Reading a minibinder interface, mutation by mutation

The target was a bacterial GIY-YIG domain-containing protein: MGVNVTISNLNCYCVPLVEADFKDIAAIYIILCVNSDKSWTVIDVGQSGELGERINNHDRIDCWKRKCLNNNIWVCIYPMPTLKYTKENRLKLESELRSKYHNLCGKR

The starting design was an 81-residue minibinder: MIKVEDMSPDEVIAAFAEVVDFFSGSSGRKELKEKYIGEAVELLIDYLESASAEDRDAVLSRLKEVVPDEIAEEIYNYFYP

The predicted pose of the binder on its target:
């Protein structure tokens, strides 16, 4: 069971990483570190054409743990279905989001 | 760049089923399901309105194989109430 969170004017669906069980869809994903007072910081932004596979096999999980010492890591998704959005749309939005945040994991 | 209008019938069926499958499963929030599935239905209807009657009927028949009957019937009844 997840919650809706607005991140950078995007209405995202967020679940704790330990509860994430997404099927595949083209999407932006945003990784949050959530504090006990319910505030949060963005620690990674990415995209995938197959979200479920990407999250299950993510190579940056060690980086996420380093940037979120309380281990309260959440995965937020912004679906960009191929019925409506091209891969170029998704890549452009990922790039714009990554430019807004500092100290993200990865270069993508 | 692939737009819906440039998709083959097989491509549009797969893209539509992707949305239905995703939002019928792990993202089961009612509000998200209504938003994304509703938008996908509208886009598919627009695609089918531009298609030949033969292609439209073929797509409608195949939808029954890949999405729940409720959704397939909604789209079928738009064209054949």
């Amino acid at each position: 069971m997840g919650v809706n969170v607005t991140i950078s004017n995007l209405n995202c669906y967020c679940v704790p990483l330990v509860e994430a069980d997404f099927k595949d869809i083209a999407a932006i994903y945003i990784i949050l570190c959530v504090n006990s007072d319910k505030s949060w910081t963005v620690i990674d932004v990415g995209q995938s054409g197959e979200l479920g596979e990407r999250i299950n096999n993510h190579d940056r999980i060690d980086c996420w743990k380093r940037k979120c010492l309380n281990n309260n890591i959440w995965v937020c998704i912004y679906p960009m279905p191929t019925l409506k959005y091209t891969k170029e749309n998704r890549l452009k939005l990922e790039s714009e989001l990554r430019s807004k945040y500092h100290n993200l994991c990865g270069k993508r | 760049m692939i737009k819906v209008e440039d998709m083959s019938p097989d491509e549009v069926i797969a893209a539509f089923a992707e949305v239905v499958d995703f939002f019928s499963g792990s993202s089961g929030r009612k509000e998200l399901k209504e938003k994304y599935i509703g938008e996908a239905v509208e886009l598919l209807i627009d695609y089918l309105e531009s298609a030949s009657a033969e292609d439209r009927d073929a797509v409608l028949s195949r939808l029954k194989e890949v999405v729940p009957d409720e959704i397939a019937e909604e789209i079928y009844n738009y064209f054949y109430p």

The site included the target's strand residues Y13, K23, I25 and P79, nearby F22 and L51, and a loop containing P81, T82, L83 and K84. The binder met it with its N-terminal loop, its first two helices and the loop between them. Each trial was compared with the parent, the best design up to that point. All structures and effects described here came from a structural model and remain unverified predictions.

Trial 1 changed M to N at position 1, in the binder's N-terminal loop, where methionine lay against target E88. Predicted binding improved over the parent. Asparagine rested on target T86 and K87 and hydrogen-bonded to the K87 backbone, while binder F16 reached target L83 and binder L43 reached target K84. A small polar residue probably suited this polar patch better. The variant became the parent.

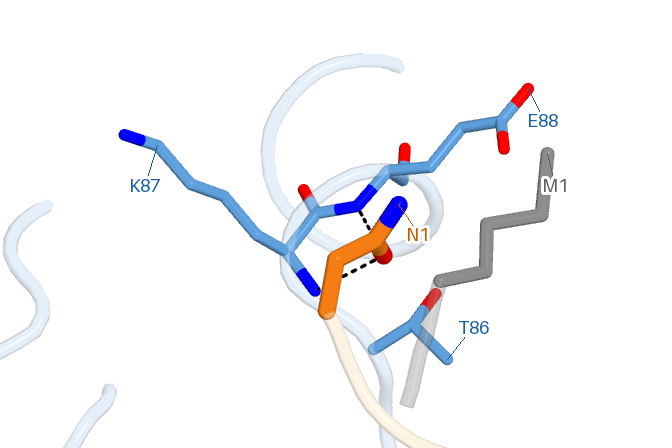
M to N at position 1 near target T86, K87 and E88, with the old binder laid onto the new pose, the old side chain gray, the new one orange and target residues blue. Dashes in these pictures mark polar contacts in a single prediction; the text counts only contacts that most of the models share.

Trial 2 changed P to A at position 81, the binder's C-terminus, which had no steady contact with the target. With this mutation applied, binding was presumably reduced. Alanine made no steady contact either, and binder E18 actually gained hydrogen bonds to the backbone of target A26 and T82. The contacts did not explain the loss.

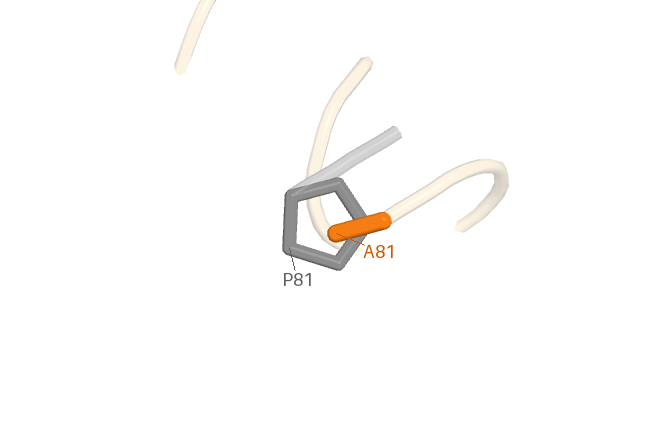
P to A at position 81, with no target residue close enough to draw.

Trial 3 changed E to L at position 18, in the first helix, where glutamate lay against target D24 and I25. The variant's modelled grip was far looser than before, and it could not be placed on the target with confidence. Glutamate had hydrogen-bonded to target T82 in the starting design, and a leucine side chain cannot do so. This pocket probably called for a polar tip.

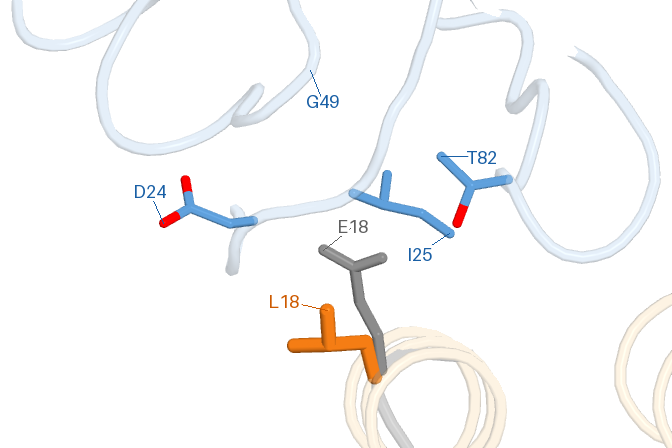
E to L at position 18, laid onto the parent's pose near target D24, I25, G49 and T82.

Trial 4 combined N to E at position 1, R to K at position 29 and Y to D at position 36. Binder N1 had contacted target T86 and K87, R29 in the connecting loop had touched target Y13, and Y36 in the second helix had covered target P79 and P81. The mutant's computed binding was greatly diminished, with no reliable pose. Replacing an aromatic ring with a charge beside prolines was a plausible cause, though no mutation was tested alone.

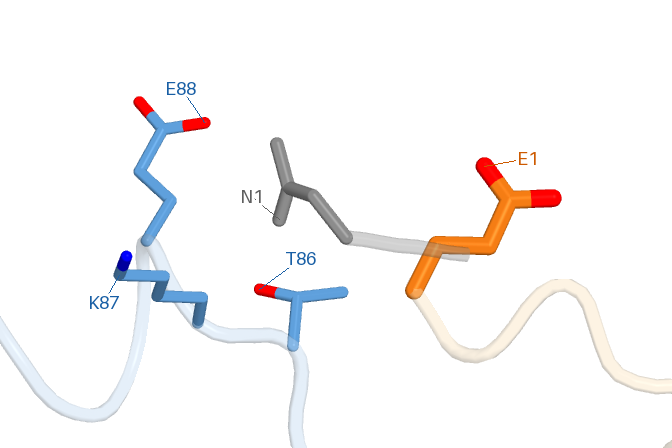
N to E at position 1, laid onto the parent's pose near target T86, K87 and E88.

Trial 5 changed L to M at position 32, in the second helix, where leucine leaned on target Y13. Binding was predicted to improve. Methionine kept that contact and also reached target P79, probably because its longer, flexible chain fitted the surface better. Elsewhere, binder E18 gained hydrogen bonds to the backbone of target A26 and T82, and binder D21 lost its salt bridge to target K23. This variant became the parent.

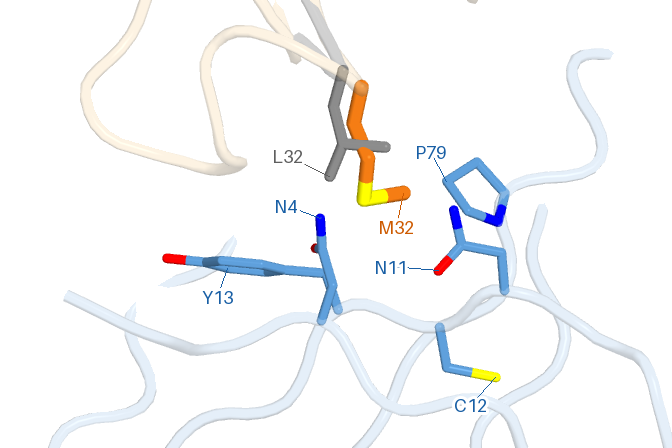
L to M at position 32 among target N4, N11, C12, Y13 and P79.

Trial 6 changed E to D at position 39, a second-helix residue that formed a salt bridge with target K84. With the shorter side chain, binding was presumably maintained. Aspartate kept the salt bridge, suggesting that the flexible lysine could accommodate either acid. The parent stayed as it was.

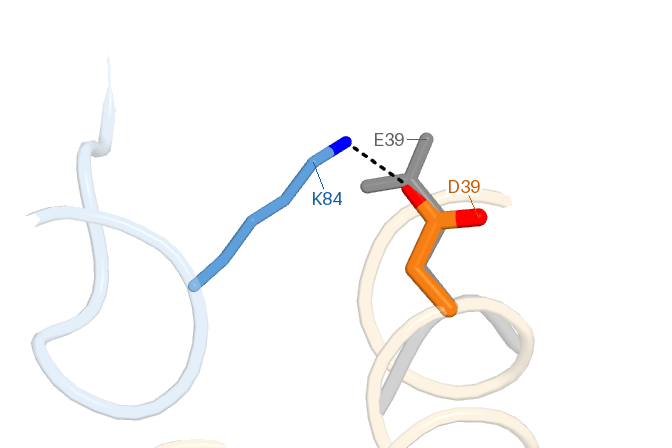
E to D at position 39 beside target K84.

Trial 7 changed L to E at position 43, further along that helix, where leucine sat against target L83 and K84. The predicted grip was looser than before. Glutamate only grazed those residues, and binder E18 lost its hydrogen bonds to target A26 and T82, although binder N1 gained some to target T86 and E88. A charge was probably a poor neighbor for the target's leucine, even with a lysine nearby.

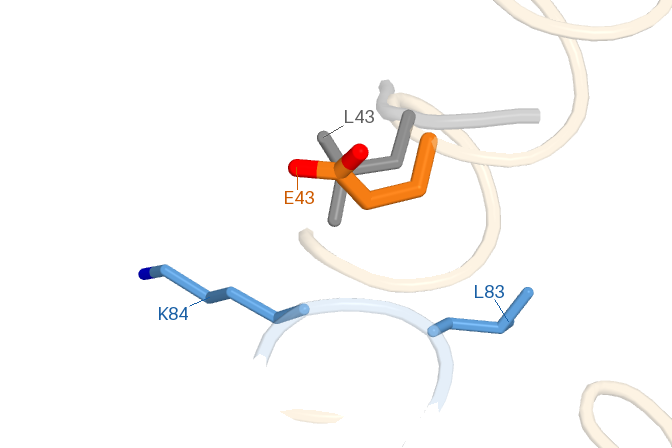
L to E at position 43 beside target L83 and K84.

Trial 8 combined V to A at position 12, F to Y at position 22 and M to F at position 32. In the first helix, V12 had only brushed target L83, while binder F22 nestled among target F22, K23, I25, L51 and I77. Binder M32 had touched target Y13 and P79. Modelled binding fell sharply, and the pose became uncertain. A hydroxyl in the largely nonpolar pocket or a rigid ring at position 32 could have been responsible.

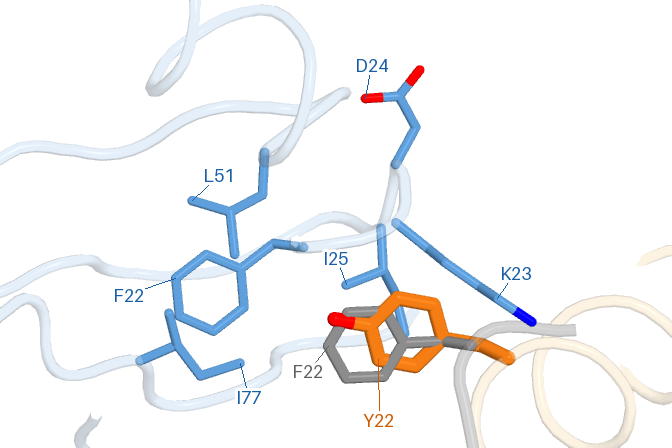
F to Y at position 22 among target F22, K23, D24, I25, L51 and I77.

Trial 9 changed V to N at position 4, an N-terminal loop residue touching target L83. Predicted binding held steady. Asparagine made no lasting contact, but binder I2 moved against L83, perhaps compensating. Binder D21 regained its salt bridge to target K23, while binder E18 lost its hydrogen bonds. The parent was retained.

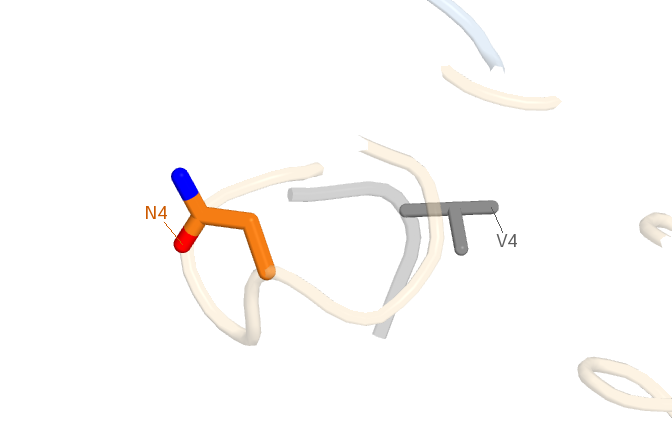
V to N at position 4, with the old binder laid onto the new pose and no target residue close enough to draw.

Trial 10 changed F to I at position 23, in the first helix, where the ring lay across target I25 and P79. With isoleucine there, binding was presumably much reduced, and no dependable pose emerged. Both residues are hydrophobic, so shape probably mattered: a shorter, branched side chain may not have replaced the ring's reach and flat face.

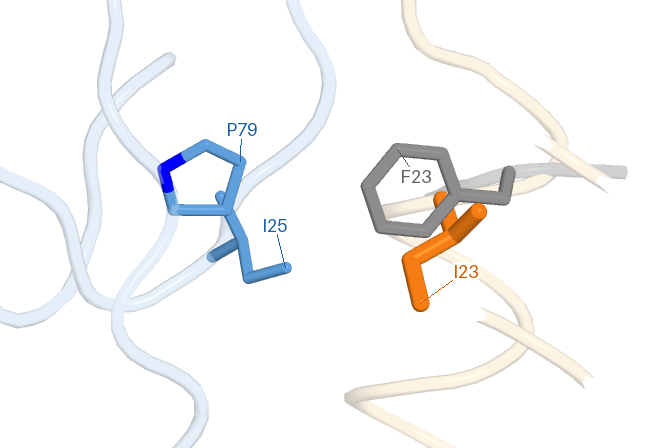
F to I at position 23, laid onto the parent's pose near target I25 and P79.

Trial 11 combined I to V at position 2, S to L at position 26 and R to A at position 29, all in loops. Binder I2 had skimmed target T82 and T86, S26 had no steady partner, and R29 had touched target Y13. The variant's computed grip was tighter than before. Valine settled along target L83, K84, Y85 and T86, leucine covered target Y13 and F22, and alanine still touched Y13. The backbone of binder S27 also hydrogen-bonded to Y13, while binder M32 traded target P79 for C12. Closer packing in both loops probably helped, but the credit could not be divided. All three mutations entered the parent.

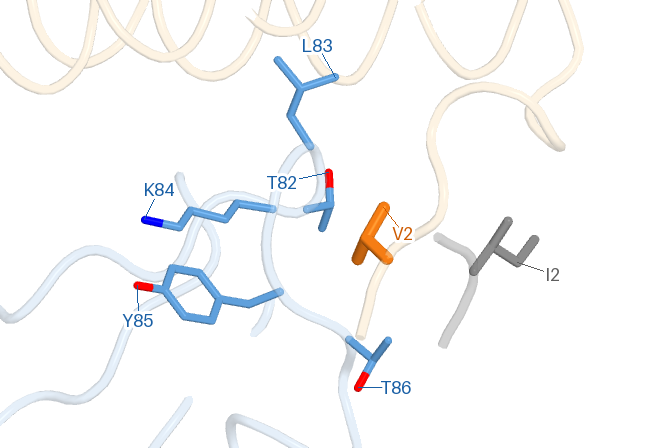
I to V at position 2 along target T82 through T86, with the old binder laid onto the new pose.

Trial 12 changed S to P at position 52, a loop residue with no steady target contact. The mutant's predicted binding was preserved. Proline also stayed clear of the target, and the loop apparently tolerated its rigidity. The mutation was not kept.

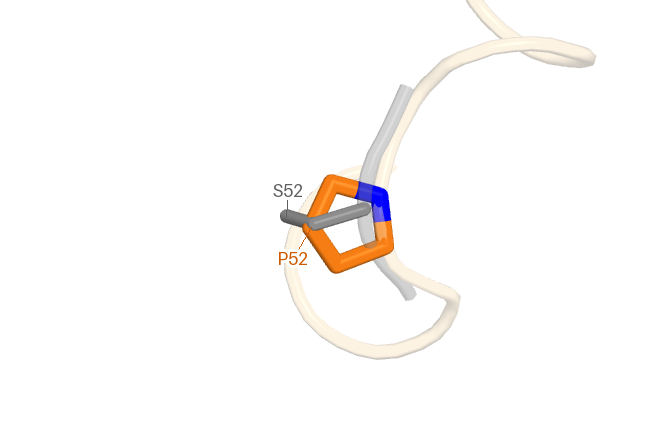
S to P at position 52, with no target residue close enough to draw.

Trial 13 combined V to L at position 12, A to G at position 15 and G to S at position 25, all in the first helix. Binder V12 had grazed target L83, A15 had rested on it, and G25 had no steady contact. Binding held steady in the model. Leucine and glycine only brushed L83, while serine reached target K23. Small losses and gains may have cancelled, and the parent remained.

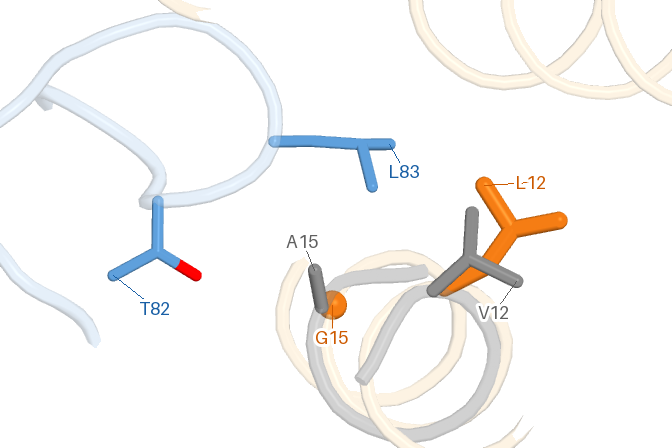
A to G at position 15 and V to L at position 12 near target T82 and L83.

Trial 14 combined V to Y at position 2, A to M at position 29 and M to L at position 32. Binder V2 had lain along target L83 through T86, A29 against target Y13, and M32 against target C12 and Y13. With these mutations, binding was presumably reduced. Tyrosine kept only T86, leucine kept only Y13, and methionine added target N4, but binder S27 lost its hydrogen bond to Y13. Bulkier residues may have unseated the loops, although restoring leucine also reversed an earlier favorable mutation.

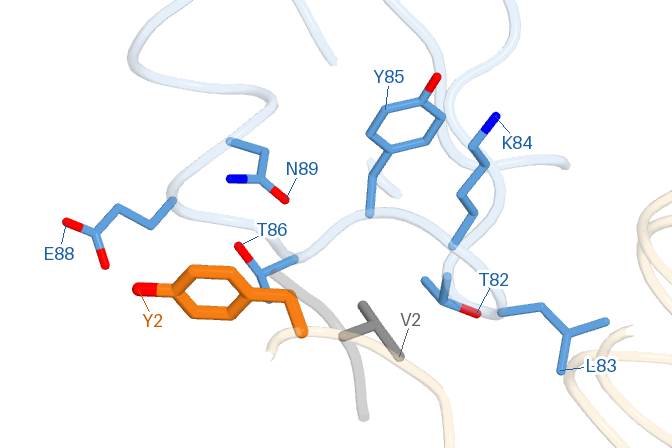
V to Y at position 2 near target T82 through T86, E88 and N89.

Trial 15 changed L to I at position 63, in the third helix, which made no steady contact with the target. The predicted grip was no tighter or looser than before. Isoleucine likewise stayed off the interface, so this conservative swap probably had little to act on. It was not carried forward.

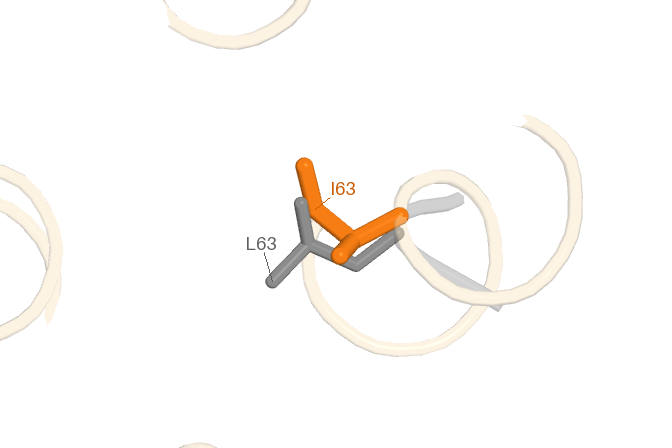
L to I at position 63, with no target residue close enough to draw.

Trial 16 combined D to R at position 21, F to L at position 22 and L to M at position 43. Binder D21 had grazed target K23, binder F22 had occupied the pocket of target F22, K23, I25 and L51, and binder L43 had touched target L83. The mutant's computed binding was greatly diminished, with no trustworthy placement. Leucine may have underfilled the pocket, and arginine may have repelled K23, but neither effect was isolated.

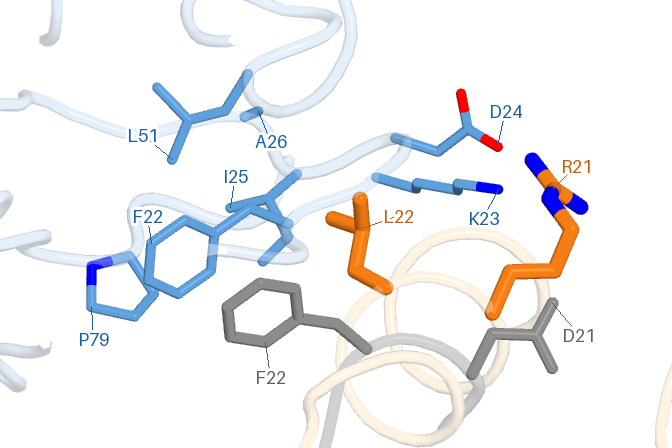
F to L at position 22 and D to R at position 21, laid onto the parent's pose near target F22, K23, I25 and L51.

Trial 17 changed L to I at position 43, which rested on target L83. Predicted binding held steady. Isoleucine kept the contact, though binder E18 lost its hydrogen bonds to the target backbone. Together with the glutamate result, this suggested that nonpolar character mattered more here than exact shape. The parent was unchanged.

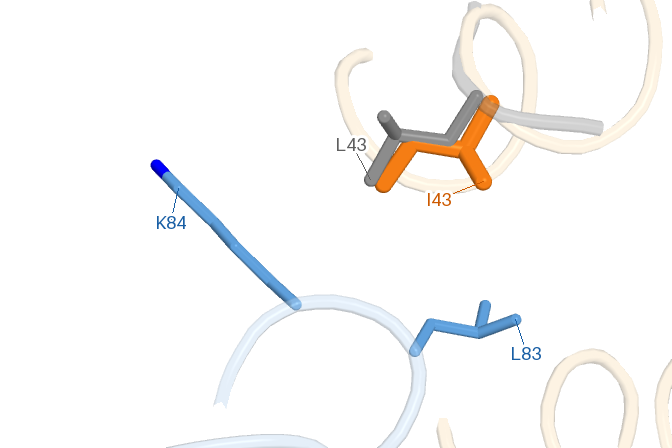
L to I at position 43 beside target L83 and K84.

Trial 18 combined D to N at position 21, L to F at position 26 and Y to F at position 36. Binder D21 had brushed target K23, L26 had covered target Y13 and F22, and Y36 had lain on target P79 and P81 while hydrogen-bonding to the P79 backbone. With these applied, binding was presumably reduced. Each new residue kept its neighbors, but the hydrogen bond to P79 disappeared with the hydroxyl. Binder F23 also left P79, and binder S27 lost its hydrogen bond to Y13. These losses may have contributed, though the mutations could not be judged separately.

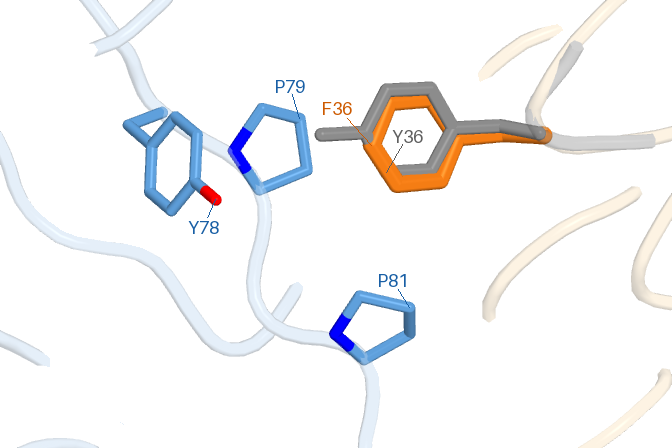
Y to F at position 36 near target Y78, P79 and P81.

The best design came from trial 11 and carried N1, V2, L26, A29 and M32 in place of the starting residues. Its interface was modelled with confidence, and its predicted binding was far better than at the start.

Its sequence was: NVKVEDMSPDEVIAAFAEVVDFFSGLSGAKEMKEKYIGEAVELLIDYLESASAEDRDAVLSRLKEVVPDEIAEEIYNYFYP

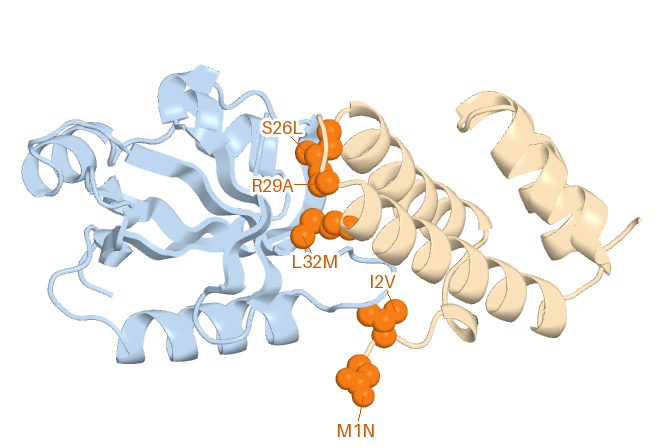
The final complex, with the target pale blue, the binder pale orange and side chains that differ from the start as orange spheres.

The predictions favored a largely nonpolar interface with a few well-placed polar groups. Single mutations supported phenylalanine at binder position 23 against target P79, glutamate at 18 near target I25 and T82, methionine at 32 against target Y13, and asparagine at 1. They also favored leucine or isoleucine at 43 against target L83, and accepted either acid at 39 opposite target K84.

Combined mutations gave less certain support for binder F22 in the pocket of target F22, I25 and L51, and for binder Y36 on the target's prolines. The same held for valine at 2 along the target's L83 loop, and for leucine at 26 and alanine at 29 around target Y13. The predictions argued against leucine at 18, isoleucine at 23, a negative charge at 43 and, for unclear reasons, alanine at 81. They also advised caution in replacing binder F22 or Y36, since every variant that did so fared worse.